Interviewer: The target is a translation elongation factor-like protein from a Marinimicrobia bacterium.

Target sequence: MKEEEIGYVSNFMGNISVVIIEMTSGTLETGDTVHFKGRTTDFSETVSSMQIDHESVDKVKKNDSLGLKVKNKVRKRDKVYKVVD

Starting minibinder sequence: DEEEDEEEEIEKLVKKLKKKKKKISKKDLDILMFFLGFVAEEPNPSEKNLELALDAARELLEVFKDDDDKEIAIYIQKLEKILKKLEKKMKQ

Computed backbone of the complex, before any changes:
Amino acid sequence: MKEEEIGYVSNFMGNISVVIIEMTSGTLETGDTVHFKGRTTDFSETVSSMQIDHESVDKVKKNDSLGLKVKNKVRKRDKVYKVVD
Amino acid sequence: DEEEDEEEEIEKLVKKLKKKKKKISKKDLDILMFFLGFVAEEPNPSEKNLELALDAARELLEVFKDDDDKEIAIYIQKLEKILKKLEKKMKQ
């Protein structure tokens, strides 16, 4: 199983279970699997709901700042990987 | 522990917005805008989140009403679109 580092967590909003991710590399699409990794964080989720500029999108790329609906808590500065293969 | 209760973070921002009336930091604005965007797209938002989102959107529009900065104009357009969606959900 291969993973590509695509960004990092800049914020997490518990009211609505949304993580804010800063994209530093690559792309991400609805249906992809992301892996959150940090000191206390290690889990994967399927991408379901993404927003850029506070509107729904299906694909994001390098330098985007996106909101992503998630099922588990993350912490600021956790690394974000996209599962490839 | 440096992390605060996430449910209260948005409520604190809205209370701060109402109290100050005039100025919101770029960071706080971005947080509120993501909150509003996701609540507006949620099929069945909680009543608490929906009311909080309506309150926040209306307060932000009031804060921005006399600002003609082009970056603020972009936020006003987004807020008006979001508010229409939220009001439609309230009628449900």
């Amino acid at each position: 199983m291969k993973e590509e580092e695509i960004g990092y967590v800049s914020n997490f909003m518990g009211n609505i279970s949304v993580v804010i991710i800063e994209m530093t590399s690559g792309t991400l699409e609805t249906g992809d699997t992301v892996h959150f990794k940090g000191r206390t964080t290690d889990f994967s989720e399927t991408v379901s709901s993404m927003q850029i500029d506070h509107e729904s999108v299906d694909k994001v790329k390098k330098n985007d700042s996106l909101g992503l609906k998630v099922k588990n808590k993350v912490r600021k500065r956790d690394k974000v990987y996209k599962v490839v293969d | 522990d440096e992390e605060e209760d996430e449910e209260e973070e948005i409520e604190k921002l809205v209370k701060k917005l109402k109290k100050k009336k005039k100025k919101i930091s770029k960071k706080d604005l971005d947080i509120l805008m993501f909150f509003l965007g996701f609540v507006a797209e949620e099929p069945n938002p909680s009543e608490k989140n929906l009311e909080l989102a309506l309150d926040a959107a209306r307060e932000l529009l009031e804060v921005f009403k006399d600002d003609d900065d082009k970056e603020i104009a972009i936020y006003i357009q987004k807020l008006e679109k979001i508010l229409k969606k939220l009001e439609k959900k309230m009628k449900q």

Designer: Every structure and outcome here is a computed prediction, and none is an experimental measurement.

Interviewer: The first design changes the binder's glutamate 6 to valine and glutamate 7 to glutamine in helix 1, and phenylalanine 38 to leucine in helix 2. What happens?

Designer: It scores far below the start, which remains the parent sequence. Originally, Glu6 forms a salt bridge with target Lys73, Glu7 makes a backbone hydrogen bond to target Asn15, and Phe38 lies against target Ile16, Val18, Ser49, Gln51, Gly67 and Leu68. The variant cannot be placed reliably on the target, so its contacts are unknown and no single replacement can be blamed.

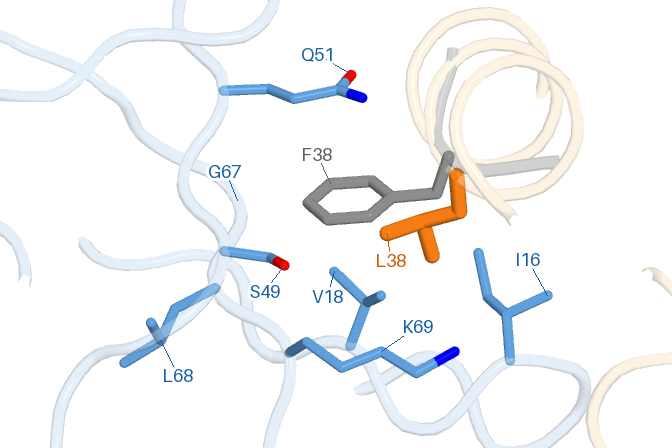
Phenylalanine 38 to leucine, overlaid on the earlier pose near target Val18, Gln51 and Leu68, with the old side chain gray, the new one orange and target residues blue. The close-ups each come from a single predicted structure, whose polar contacts are dashed; the description keeps to bonds found in a majority of the models.

Interviewer: What about aspartate 30 to lysine, in helix 2?

Designer: That is predicted to improve binding and gives a new parent sequence. Asp30 hydrogen-bonds to target His54, whereas Lys30 makes a salt bridge with target Glu22 and a hydrogen bond to target Ser65. A long, positive side chain probably suits this spot because it can reach the acidic group.

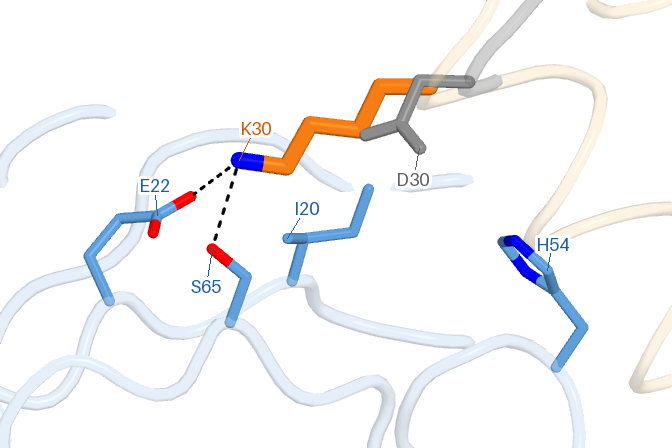
Aspartate 30 to lysine, with target Glu22, His54 and Ser65.

Interviewer: And glutamate 9 to leucine in helix 1, with phenylalanine 35 to tyrosine in helix 2?

Designer: The pair comes out ahead in the prediction, and both carry forward. Tyr35 keeps the old ring's contact with target Ile16 and adds target Met13. Leu9 grazes target Asn11, Phe12 and Met13, where Glu9 has no lasting partner. Better coverage of this nonpolar patch may explain the gain, though either replacement could be responsible.

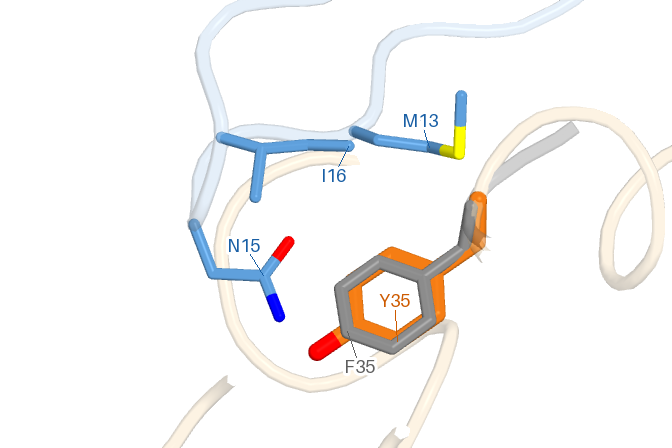
Phenylalanine 35 to tyrosine, beside target Met13, Asn15 and Ile16.

Interviewer: How do glutamate 6 to alanine, glutamate 7 to alanine and phenylalanine 38 to methionine fare together?

Designer: They score far below the parent sequence and are dropped. Ala6 touches target Met13 but gives up Glu6's contacts with target Phe12, Gly14 and Lys73. Position 7 only brushes target Asn15 either way. Met38 keeps target Val18 and Gln51 and adds Ile16, but loses Gly67 and Leu68. A flexible chain may cover that strand less well than a flat ring, although the losses in helix 1 could matter as much.

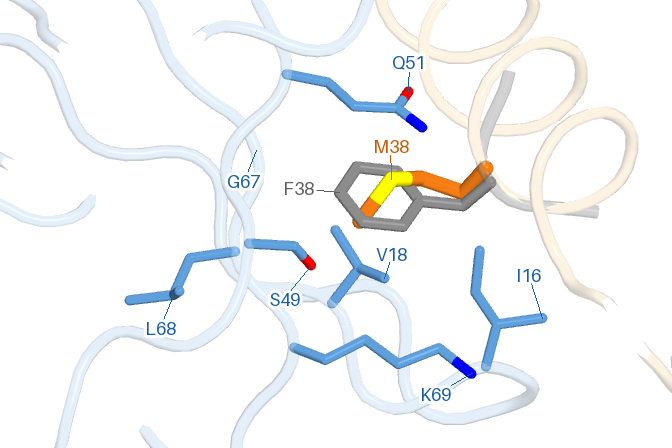
Phenylalanine 38 to methionine, with target Val18, Gln51, Gly67 and Leu68.

Interviewer: Take glutamate 6 to proline, lysine 27 to glutamate, isoleucine 31 to valine and isoleucine 72 to valine.

Designer: This design scores above the parent sequence and replaces it. Pro6, early in helix 1 where proline is often tolerated, retains the contact with target Phe12 and the backbone hydrogen bond with Gly14, while losing Lys73. In helix 2, Glu27 hydrogen-bonds to target Asn11 and removes a positive charge near target Lys76, presumably easing repulsion. Val31 adds target Met13 and Ile20 to the existing Asn11 contact. Position 72, in helix 4, has no stable partner before or after. The contributions cannot be separated.

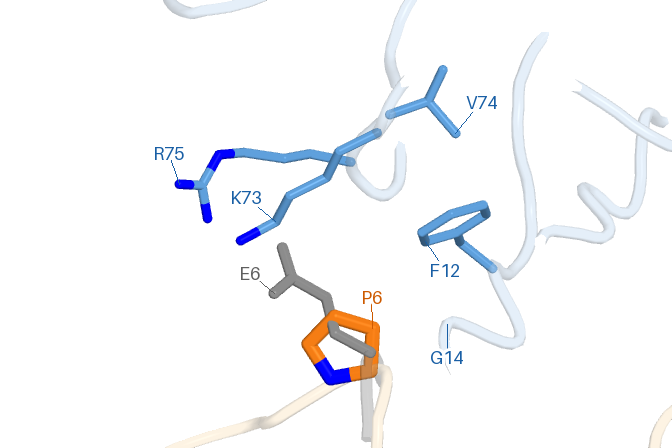
Glutamate 6 to proline, near target Phe12, Gly14 and Lys73.

Interviewer: What does tyrosine 35 to leucine do alone?

Designer: It is predicted to impair binding greatly, so Tyr35 stays. Leu35 holds target Ile16 but loses Met13. The binder also shifts, and its Pro6 and Glu7 lose their contacts around target Phe12 and Gly14. I infer that a ring spanning Met13 and Ile16 helps seat the binder.

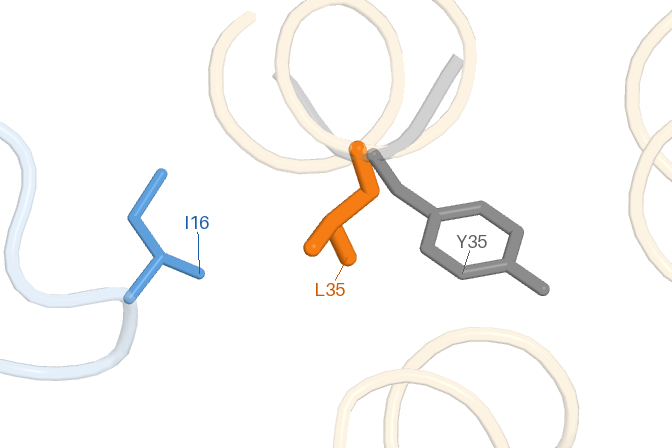
Tyrosine 35 to leucine beside target Ile16, with the earlier binder overlaid on the new pose.

Interviewer: How about proline 6 to asparagine, glutamate 42 to glutamine and leucine 52 to valine?

Designer: That design comes out behind in the prediction and is set aside. Asn6 makes the same contacts as Pro6. In a binder loop, neutral Gln42 loses the salt bridge to target Lys69, and in helix 3, Val52 loses a faint touch on target Asn15. The missing charge pair is a plausible cause, but it is not tested alone.

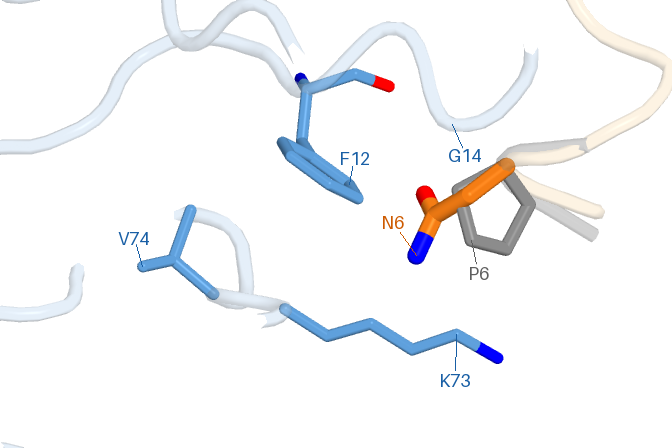
Proline 6 to asparagine, with target Phe12, Gly14 and Lys73.

Interviewer: And phenylalanine 38 to isoleucine by itself?

Designer: It scores below the parent sequence, which keeps Phe38. Ile38 contacts target Ile16 and Val18 but misses Gln51, Gly67 and Leu68. Hydrogen bonds from binder Gly37 to target Gln51 and from binder Asn49 to target Asn15 disappear too. Being hydrophobic is apparently not enough here: the ring's reach and flat face seem to matter.

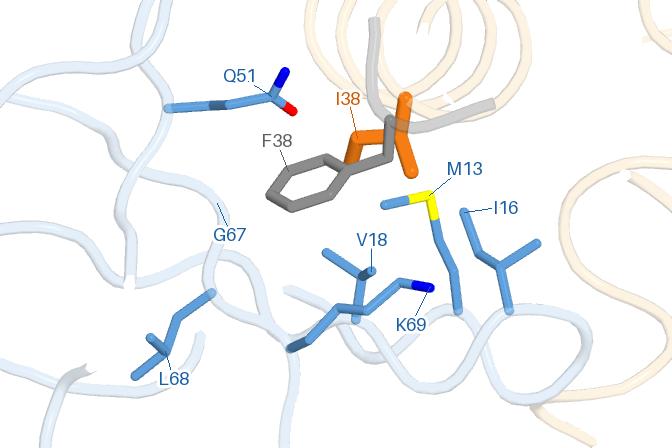
Phenylalanine 38 to isoleucine, among target Ile16, Val18, Gln51 and Leu68.

Interviewer: What follows from glutamate 7 to aspartate, glutamate 41 to alanine, glutamate 62 to lysine and aspartate 67 to serine?

Designer: The design scores about level, and the parent sequence stands. Asp7 only skims target Gly14, which Glu7 rests against. Ala41, in helix 2, loses hydrogen bonds to target Gln51 and Ser56, while binder Met33 gains a backbone hydrogen bond to target His54. Binder positions 62, in helix 3, and 67, in a loop, have no lasting target contacts. The lost bonds may be worth little, or may be offset.

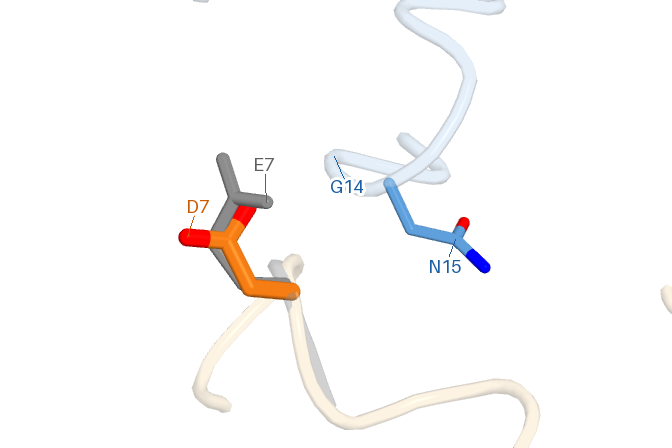
Glutamate 7 to aspartate, next to target Gly14 and Asn15.

Interviewer: Consider valine 31 to isoleucine with tyrosine 35 to tryptophan.

Designer: They come out far behind in the prediction, and neither is kept. Ile31 loses target Ile20. Trp35 retains target Met13 and Ile16 and adds a hydrogen bond to Asn15, but binder Asn49 loses its bond to that residue's backbone. The two larger side chains may crowd this face of helix 2, though the contacts alone do not explain so large a drop.

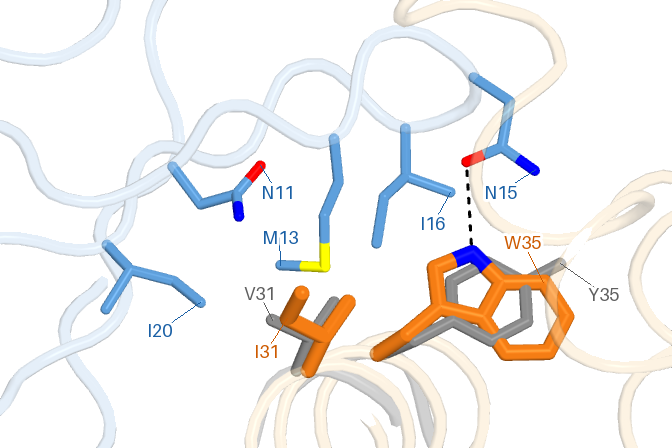
Tyrosine 35 to tryptophan and valine 31 to isoleucine, with target Met13, Asn15, Ile16 and Ile20.

Interviewer: What about leucine 9 to glutamate, isoleucine 10 to serine and phenylalanine 38 to histidine?

Designer: Together they are predicted to impair binding severely and are discarded. In helix 1, Glu9 loses leucine's light contacts, Ser10 loses target Met13, and Pro6 no longer hydrogen-bonds to target Gly14. His38 keeps target Val18, Gln51 and Gly67 but not Leu68. Each replacement makes a nonpolar position polar, which probably weakens hydrophobic packing.

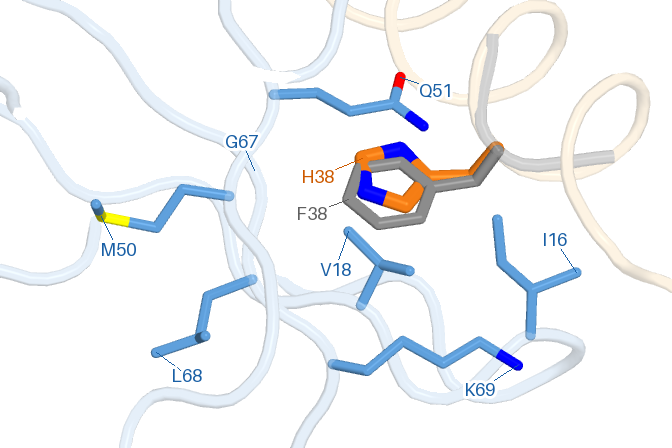
Phenylalanine 38 to histidine, with target Val18, Gln51, Gly67 and Leu68.

Interviewer: How does valine 31 to arginine do?

Designer: It scores below the parent sequence, so Val31 remains. Arg31 still meets target Asn11, but loses Met13 and Ile20 and brings a positive charge close to target Lys76. Lost packing and repulsion probably both contribute.

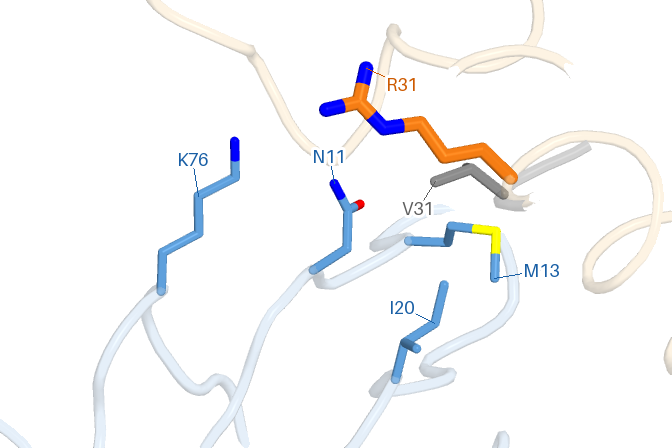
Valine 31 to arginine, near target Asn11, Met13, Ile20 and Lys76.

Interviewer: And glutamate 4 to lysine in the opening loop, with phenylalanine 34 to isoleucine in helix 2?

Designer: This pair comes out behind in the prediction and is not retained. Lys4 forfeits a salt bridge with target Lys76. Phe34 lies across target Ile20, Ser65, Leu66 and Gly67; Ile34 keeps only Ile20 of these and meets target Met13 and Asp53 instead. Binder Val31 also loses some packing. Either the charge reversal or the missing ring could account for the result.

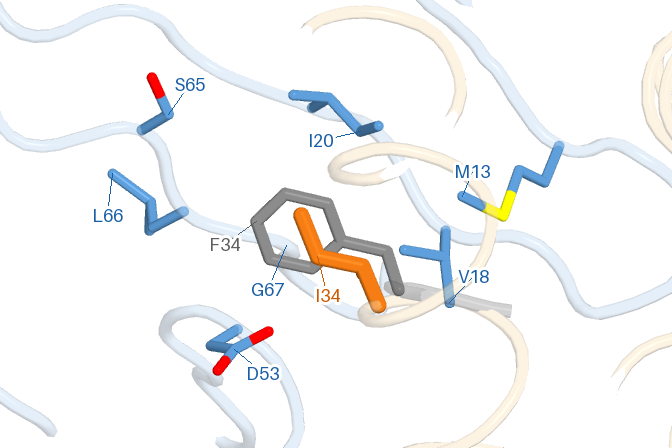
Phenylalanine 34 to isoleucine, with target Ile20, Asp53, Ser65, Leu66 and Gly67.

Interviewer: What does lysine 48 to serine do, in helix 3?

Designer: Predicted binding is essentially unchanged, and the parent sequence stays. Neither side chain engages the target consistently, which fits that outcome.

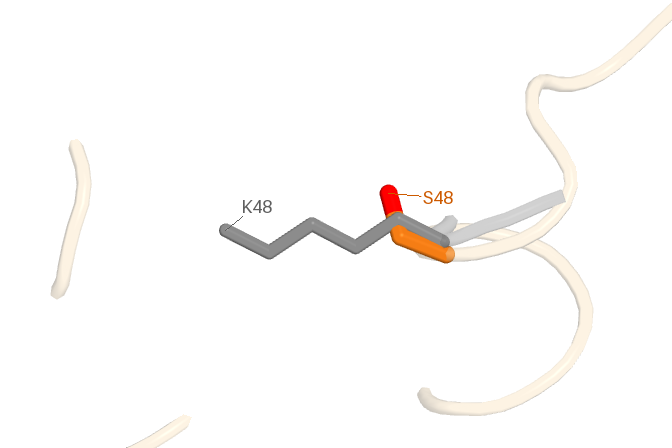
Lysine 48 to serine, with no target residue near enough to draw.

Interviewer: How about glutamate 27 to serine and tyrosine 35 to alanine?

Designer: They are predicted to impair binding and are left out. Ser27 loses the hydrogen bond to target Asn11, and Ala35 hardly reaches target Met13 and Ile16, again suggesting that the ring is useful. Yet the drop is smaller than with leucine at 35, so lost bulk cannot be the whole explanation.

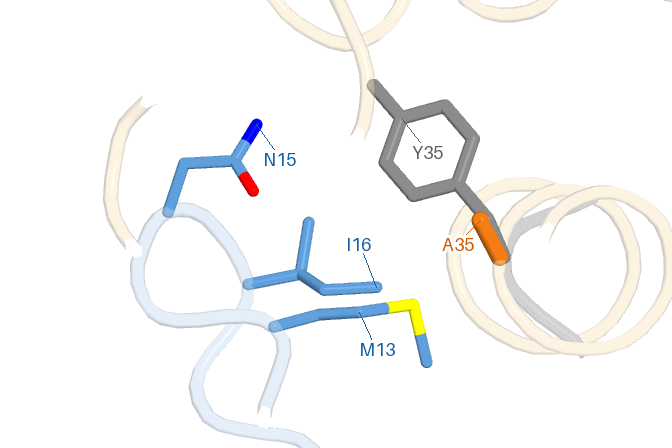
Tyrosine 35 to alanine, beside target Met13, Asn15 and Ile16.

Interviewer: And aspartate 1 to serine, isoleucine 10 to valine and lysine 22 to glycine?

Designer: The design scores above the parent sequence, and all three are kept. Val10 rests against target Met13 just as Ile10 does, and binder loop positions 1 and 22 have no stable target contacts in either form. The contacts do not explain this gain.

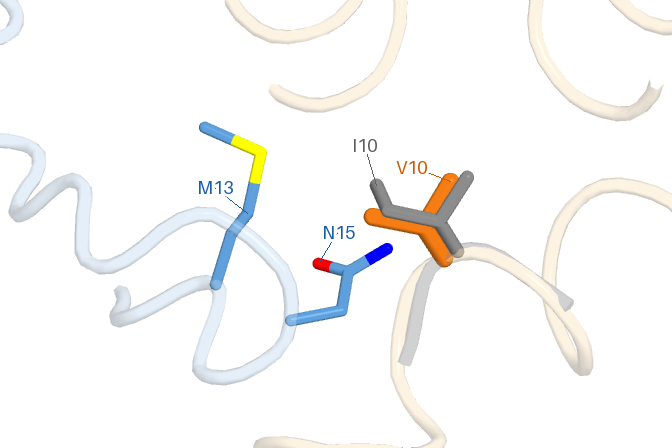
Isoleucine 10 to valine, with target Met13 and Asn15.

Interviewer: Which design is best overall?

Designer: That last one, which comes out far ahead of the start in the prediction and has a confidently modelled interface.

Final sequence: SEEEDPEELVEKLVKKLKKKKGKISKEDLKVLMFYLGFVAEEPNPSEKNLELALDAARELLEVFKDDDDKEVAIYIQKLEKILKKLEKKMKQ

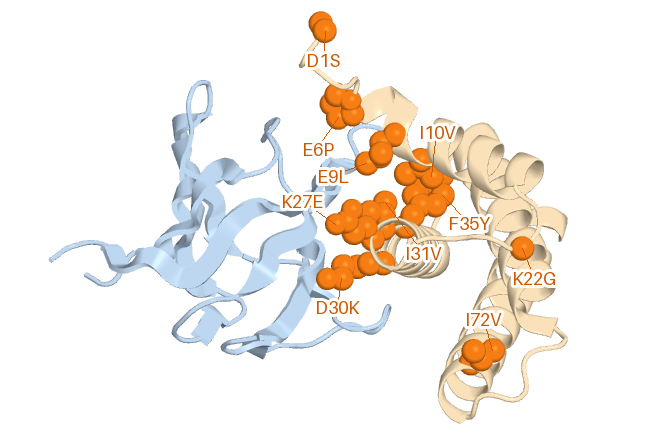
The whole final complex, with the target pale blue, the binder pale orange and side chains that differ from the start as orange spheres.

Interviewer: So what does this target want from a binder?

Designer: The predictions favor an aromatic face on helix 2: Phe34 against target Ile20 and Ser65 through Gly67, Tyr35 across target Met13 and Ile16, and Phe38 over target Val18, Gln51, Gly67 and Leu68. Beside these, they favor a small nonpolar Val31 and a positive Lys30 that reaches target Glu22. On helix 1, they favor Pro6 against target Phe12, with its backbone bonded to Gly14, and a nonpolar residue at 10 for target Met13. The evidence is clearest at binder positions 30, 31, 35 and 38, each of which is replaced alone.

They disfavor aliphatic substitutes for the rings, especially at 35 and 38, and arginine at 31. More tentatively, since these replacements come in groups, they argue against enlarging 31 and 35 together, making 9, 10 and 38 polar, and placing other positive charges near target Lys76.